Antibody variants against a cupin domain

The target is a bacterial Cupin type-2 domain-containing protein.

Target sequence: MELKHFPAVDAVTFDSDKVKGVSGRVLIGKDDGAGHFCMRLFEIEPGGYTPRHSHDWEHEMFFHQGEGEVLGNGAWNAVRPGSVIYMPGGEEHQIRNTGTTPLVVVCLVPSFAPEM

Starting antibody Fv, numbered sequentially along each chain (H: marks heavy-chain residues, L: light-chain residues, and target residues have no prefix): VH: EVQLLESGGGLVQPGGSLRLSCAASGFLLFYYDASWVRQAPGKGLEWVSSILAFGDITYYADSVKGRFTISRDNSKNTLYLQMNSLRAEDTAVYYCARIKRLKNRPFGYFDVWGQGTTVTVSS VL: QAVLTQPASLSASPGASASLTCTLRSGISVGDYYIYWYQQKPGSPPQYLLRYYSDKNKQQGSGVPSRFSGSKDASANAGILLISGLQSEDEADYYCMINHGNATVFGGGTKLTVL

In silico complex, binder last:
């Protein structure tokens, strides 16, 4: 069994012309013995955003904290704590923080996908 | 079995353009970060550019920023380097490399390399 | 000032040890970085050897002999590649590398001659 508290897990920070104010953590993945899916956590600062992209694997998302919007099926959809999303493979998506506090999302991908 | 194969090198005049290709086999390129690394004749290794699996985010060495563009085509399993406004100092062997990412660390290391393609910029 | 500095050449006898240094410039500390090492033989691409962060956080590349090892000298602000029991096939160019900011940085390389 692996038990962790996510603030103690090291984060990687991303900031470029395609991504703003994002940090990411692989919480549970292959190094922990997880063979079927990878659990990541992203923190997005107010006004920040993830890359706008698509790929052939899906996401399952749970919004833990904050308020924002998710691009899916060509439209922006509001999210708040307790929001859940299935993002199909091939669908263009992006997450943006439209609120005033950090937007925190748990994101699962298949084990064959890049963990970050 | 896992291989990278560069092509598209050649002789070009200063100010010219070239596009390098790197065909990946034995793995799916878009699941990995990838880089171009060059080596001038008789000189050391110089990192040129990287592209991340995370959103196809790109980074460039200062010496090439604004002149070179890294990209990839997932349907062709191929990495590209578009080189514009070429200079004599861009003369090098250009290697394509796969990055093995360390968990929760910036980037990683180059675990698979191509054999290289030679670019010569001379008048 | 270059981010990473390596001596241009080093010679050692077969069976001896070679200690290759990779010095970080002032303003950054070797303790904060994974130090990666690559070997390159003439006419070939580089090959990954190993990385070293600490004794508890290091990794040997696949198929790399145990006589290759990494360490750090904090007082010199340097990563070290130690090659013990030198063999003639160890004659090569050796590069250190770090990831620094949004960039990957190589040292200038050391040509190791085994005489």
């Amino acid at each position: 069994m692996e038990l962790k508290h996510f603030p103690a897990v090291d984060a990687v920070t991303f900031d470029s012309d395609k991504v703003k104010g994002v940090s990411g953590r692989v919480l549970i993945g292959k190094d922990d013995g997880a063979g079927h899916f990878c659990m990541r956590l992203f923190e997005i600062e107010p006004g920040g955003y993830t890359p706008r992209h698509s790929h052939d694997w899906e996401h399952e998302m749970f919004f833990h904290q904050g308020e924002g919007e998710v691009l899916g099926n060509g439209a922006w959809n509001a999210v708040r704590p307790g929001s859940v999303i299935y993002m199909p493979g091939g669908e263009e998506h992006q997450i943006r923080n439209t609120g005033t506090t950090p937007l925190v999302v748990v994101c699962l991908v298949p084990s064959f996908a890049p963990e970050m | 079995e896992v291989q990278l194969l560069e092509s598209g090198g050649g002789l070009v005049q200063p100010g010219g353009s070239l596009r390098l290709s790197c065909a990946a086999s034995g793995f799916l390129l878009f699941y990995y970060d990838a880089s171009w690394v060059r080596q001038a004749p008789g000189k050391g290794l110089e990192w040129v550019s990287s592209i991340l699996a995370f959103g196809d985010i790109t980074y460039y060495a200062d010496s090439v920023k604004g002149r070179f563009t890294i990209s990839r085509d997932n349907s062709k399993n191929t990495l590209y380097l578009q080189m514009n406004s070429l200079r004599a100092e861009d003369t090098a062997v250009y290697y394509c490399a796969r990055i093995k990412r360390l968990k929760n660390r910036p980037f990683g290391y180059f675990d698979v390399w191509g054999q290289g393609t030679t670019v010569t910029v001379s008048s | 000032q270059a981010v990473l500095t390596q001596p241009a050449s080093l010679s050692a006898s077969p069976g001896a040890s070679a200690s290759l240094t990779c010095t970080l410039r002032s303003g950054i500390s070797v303790g904060d970085y994974y130090i990666y090492w690559y070997q390159q033989k003439p006419g070939s691409p580089p090959q990954y050897l190993l990385r070293y962060y600490s004794d508890k956080n290091k990794q040997q590349g696949s198929g790399v002999p145990s006589r290759f090892s990494g360490s750090k000298d904090a007082s010199a602000n340097a990563g070290i590649l130690l090659i013990s029991g030198l063999q003639s096939e160890d004659e090569a160019d050796y590069y250190c590398m770090i990831n620094h900011g949004n960039a990957t940085v190589f040292g200038g390389g050391t040509k190791l001659t085994v005489l």

None of these antibodies has been made or tested, and all structures and binding effects are predictions.

The first trial combines H:D56->N in CDR-H2 with H:R101->Y in CDR-H3. Following these swaps, the target is predicted to be bound far worse than by the start. Originally, H:D56 makes a backbone hydrogen bond to K18, and H:R101 grazes V12 and M116. The variant cannot be placed reliably, and neither swap can be singled out. The start remains the working design, the best so far, on which each trial builds.

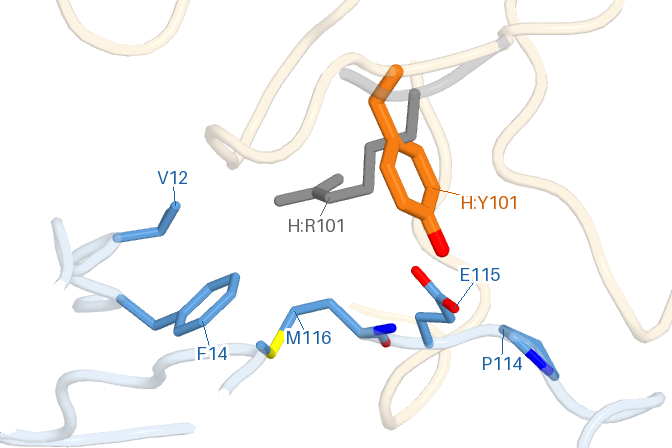
H:R101->Y overlaid on the earlier pose near V12 and M116, with the old side chain gray, the new one orange and target residues blue. Here and below, any dashes link polar atoms that lie close in one sampled model; a bond that most other predictions lack is treated as absent in the text.

Together, H:F54->V and H:N104->F appear to impair predicted binding severely, and both are dropped. H:F54 lies against F14, F42, P51 and M116, while H:N104 hydrogen-bonds to the backbone of D10 and V26. No dependable arrangement emerges for the variant. Valine offers less nonpolar surface and phenylalanine lacks the bonding amide, so either could be responsible.

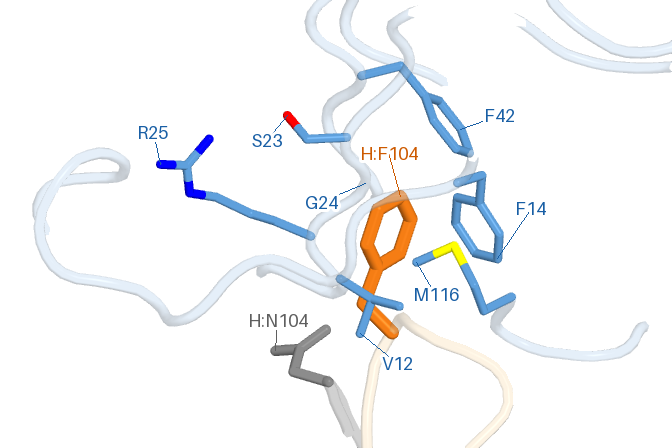
H:N104->F overlaid on the earlier pose, beside V12, G24 and R25.

Compared with the working design, the H:P106->L variant ranks higher for predicted binding and takes its place. Proline only brushes V12, whereas leucine rests on V12 and F14, probably because its longer side chain reaches across the nonpolar face of this strand. Elsewhere, H:R101 gains packing and a hydrogen bond at M116, and L:N102 gains a hydrogen bond to D15.

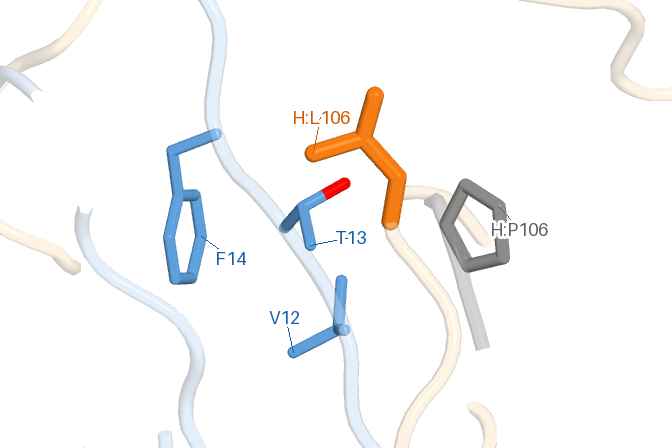
H:P106->L beside V12, T13 and F14.

For H:G55->L, the computed verdict is strongly detrimental, so glycine stays. It sits at the fringe of K18, P51 and H53, and the leucine variant has no well-defined placement. The loop may depend on glycine's backbone freedom, though the contacts do not establish this.

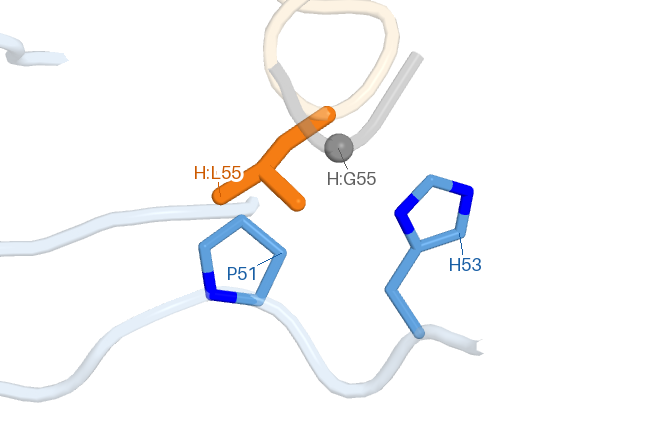
H:G55->L near P51 and H53.

After H:Y59->L, the target is expected to be bound much more weakly, and the swap is rejected. The tyrosine only skims F14 and D15, yet without it the antibody has no clear position on the target. Such light contacts do not explain so large a loss.

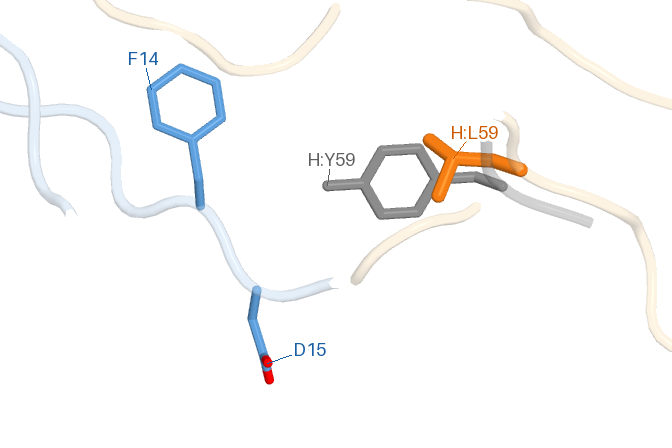
H:Y59->L near F14 and D15.

The pair H:T58->E and H:K103->R appears to improve modelled binding, and both swaps enter the working design. Threonine has no lasting target contact, but glutamate forms a salt bridge with K18. Arginine keeps lysine's contact with V26 and salt bridge with D32, adding contact with D31 and a salt bridge with E115, although the like charge of K4 remains close. Its broad guanidinium group plausibly suits this acidic cluster, but the two swaps' contributions cannot be separated.

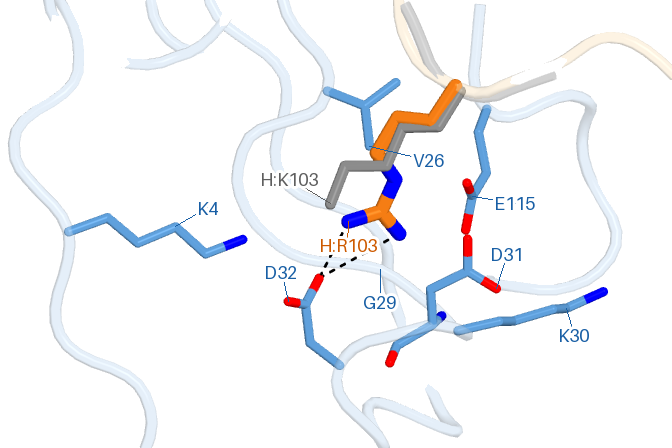
H:K103->R among K4, V26, D31, D32 and E115.

Set against the working design, the variant with H:Y59->K and H:L106->Y ranks far lower for predicted binding and is discarded. H:Y59 by now hydrogen-bonds to the backbone of D15, while H:L106 covers V12 and F14. The new contacts are too uncertain to describe; losing that bond or fitting a bulky ring against the strand could each be costly.

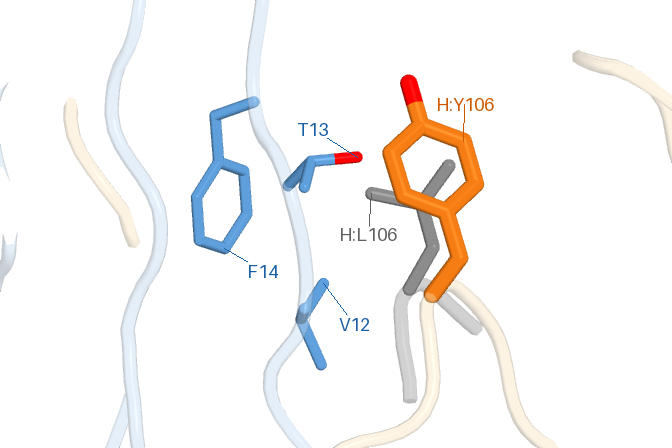
H:L106->Y beside V12, T13 and F14.

For H:Y31->Q with H:A34->M, both in CDR-H1, the computed verdict is beneficial, and the pair is carried forward. Tyrosine hydrogen-bonds to the target's D56 and lies against it, W57, F112 and P114. Glutamine instead bonds to the backbone of F112, while neighboring H:F30 gains contact with F112 and P114, perhaps compensating for the missing ring. H:R101 loses its hydrogen bond to the M116 backbone. Neither H:A34 nor H:M34 steadily touches the target, but an indirect effect on the loop is possible, so neither swap earns sole credit.

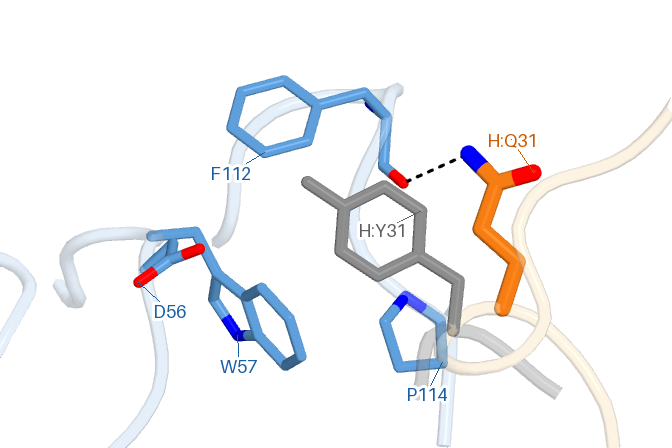
H:Y31->Q beside target residues D56, W57, F112 and P114.

Following H:Y59->R, the target is predicted to be bound far worse, so tyrosine is retained. The bond to the D15 backbone disappears, and arginine finds no stable partner. H:I57 also leaves F14, and L:N102 loses its bond to D15, suggesting that tyrosine helps organize the surrounding interface.

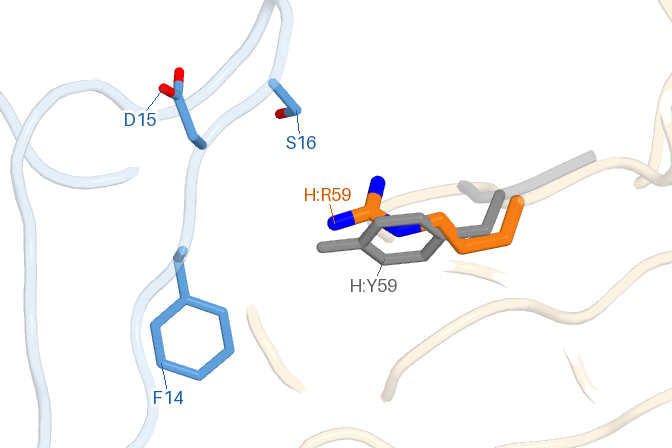
H:Y59->R near F14, D15 and S16.

Combining H:R103->Y with H:L106->V appears to weaken predicted binding greatly, and neither is kept. Tyrosine rests on D10 and lacks arginine's salt bridges with D32 and E115, while the shorter valine reaches V12 but not F14. H:I57 trades F14 and S16 for P51, and H:D56 loses its backbone bond to K18. Lost charge pairing and reduced nonpolar coverage may both contribute.

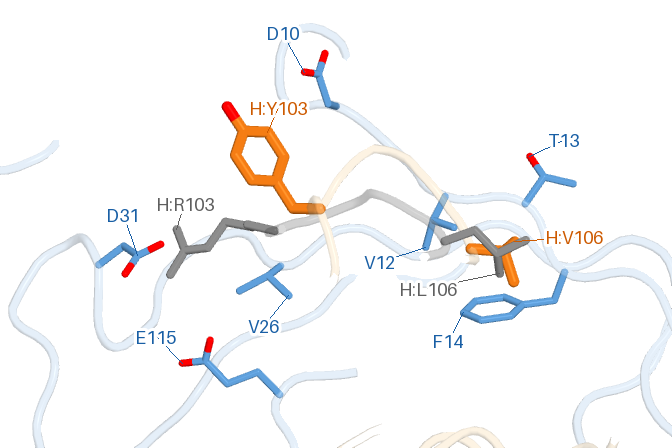
H:R103->Y and H:L106->V with D10, V12, F14 and E115.

Benchmarked against the working design, the variant with H:F30->Y and H:R103->Y ranks far lower for computed binding and is set aside. H:Y30 touches W57, F112 and P114 just as phenylalanine does. H:Y103 contacts V26 and bonds to its backbone, but the salt bridges are again absent, and the same changes recur at H:D56 and H:I57. This points toward the loss of arginine, although that swap is not tested alone.

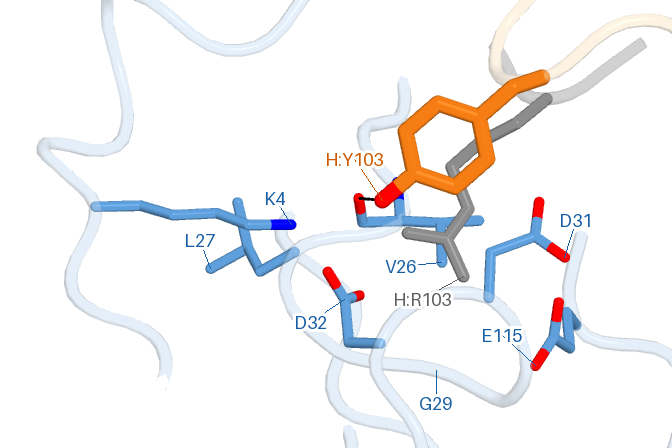
H:R103->Y near V26, D31, D32 and E115.

For H:L52->F, the predicted verdict is detrimental, and leucine stays. Leucine sits against F14, whereas phenylalanine makes no persistent target contact, and added contact between H:Q31 and F112 does not make up the difference. Shape seems to matter here as well as hydrophobicity.

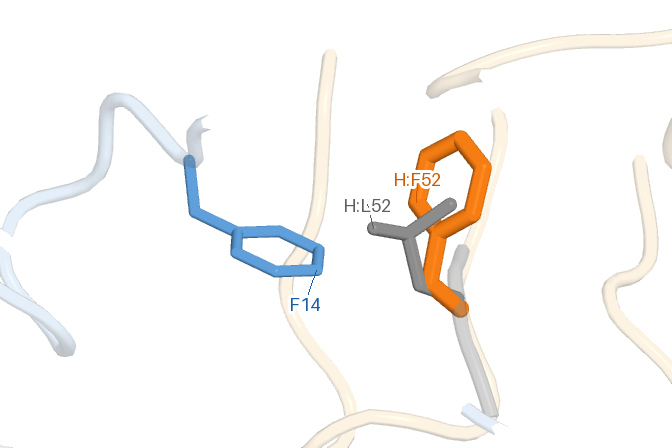
H:L52->F near F14.

After H:R101->Y and H:R103->L, the target is expected to be held far less well, leaving the working design unchanged. H:R101 only grazes M116, while H:R103 pairs with D32 and E115, as leucine cannot. The variant has no trustworthy placement. Removing positive charge near an acidic surface is a plausible cause, but either swap could be at fault.

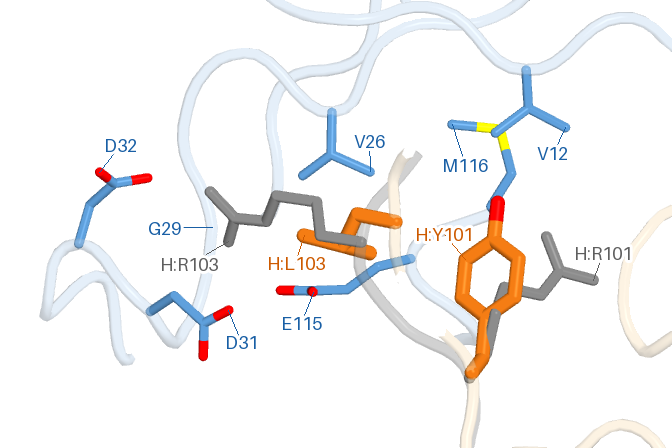
H:R103->L and H:R101->Y with V26, D32, E115 and M116.

Together, H:L52->R and H:Y59->N appear to impair modelled binding sharply, and both are dropped. The original residues contact F14 and the D15 backbone, respectively, and the variant's geometry is unresolved. A charge may be unwelcome beside F14, and asparagine may be too short to stand in for tyrosine.

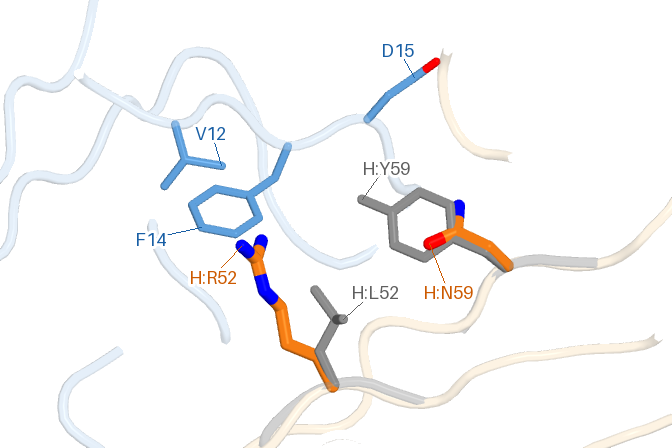
H:L52->R and H:Y59->N overlaid on the earlier pose, near V12, F14 and D15.

Relative to the working design, the H:G55->W variant ranks lower for predicted binding and is not adopted. Where glycine hardly meets the target, tryptophan contacts F14, V19, V22, F42, T50, P51 and H53, and H:R101 regains its bond to M116. However, H:F54 loses P51, H:I57 loses S16, and H:Y59 loses its bond to D15. A large side chain can thus be accommodated, apparently at the expense of the rest of the loop.

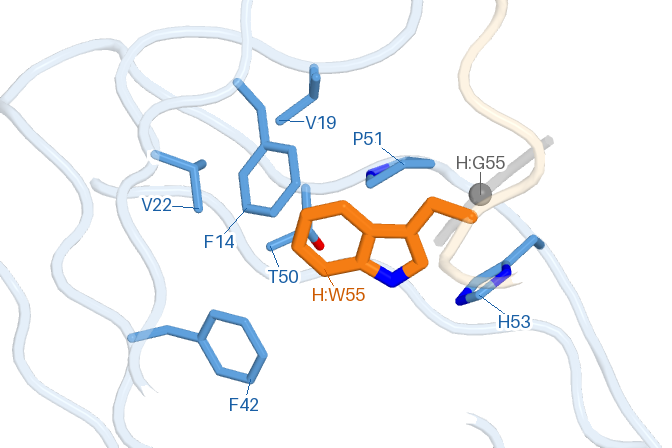
H:G55->W among F14, V19, V22, F42, T50, P51 and H53.

The best design overall carries H:Y31->Q, H:A34->M, H:T58->E, H:K103->R and H:P106->L. It is predicted to bind far better than the start, with a confidently modelled interface.

Final sequence: VH: EVQLLESGGGLVQPGGSLRLSCAASGFLLFQYDMSWVRQAPGKGLEWVSSILAFGDIEYYADSVKGRFTISRDNSKNTLYLQMNSLRAEDTAVYYCARIKRLRNRLFGYFDVWGQGTTVTVSS VL: QAVLTQPASLSASPGASASLTCTLRSGISVGDYYIYWYQQKPGSPPQYLLRYYSDKNKQQGSGVPSRFSGSKDASANAGILLISGLQSEDEADYYCMINHGNATVFGGGTKLTVL

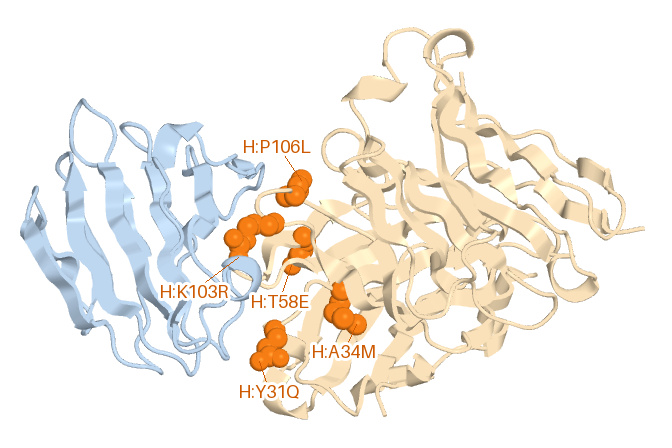
The final complex, with the target pale blue, the antibody pale orange and side chains that differ from the start as orange spheres.

The predictions favor a binder that covers the target's nonpolar surface with well-fitted hydrophobic side chains. F14 is central, surrounded by H:L52, H:F54, H:I57 and H:L106. Leucine does better than proline at H:106 and better than phenylalanine at H:52. Nearby, H:F30 covers W57, F112 and P114, with H:A53 also meeting P114.

Around this core, the predictions favor complementary charges: arginine at H:103 for D32 and E115, and glutamate at H:58 for K18, a benefit seen for the two together. Neutral polar side chains supply hydrogen bonds, from H:N104 to the backbone of D10 and V26, from H:Y59 and L:N102 to D15, and from H:Q31, assessed only alongside H:M34, to the backbone of F112.

The clearest things to avoid are replacing H:Y59, putting a bulky residue in place of H:G55, and introducing phenylalanine at H:52. Paired swaps also argue, less directly, against removing the charge at H:103 or H:101, shrinking H:F54, or giving up the amide of H:N104. On this target, a swap is best judged by what happens to its neighbors' contacts as well as its own.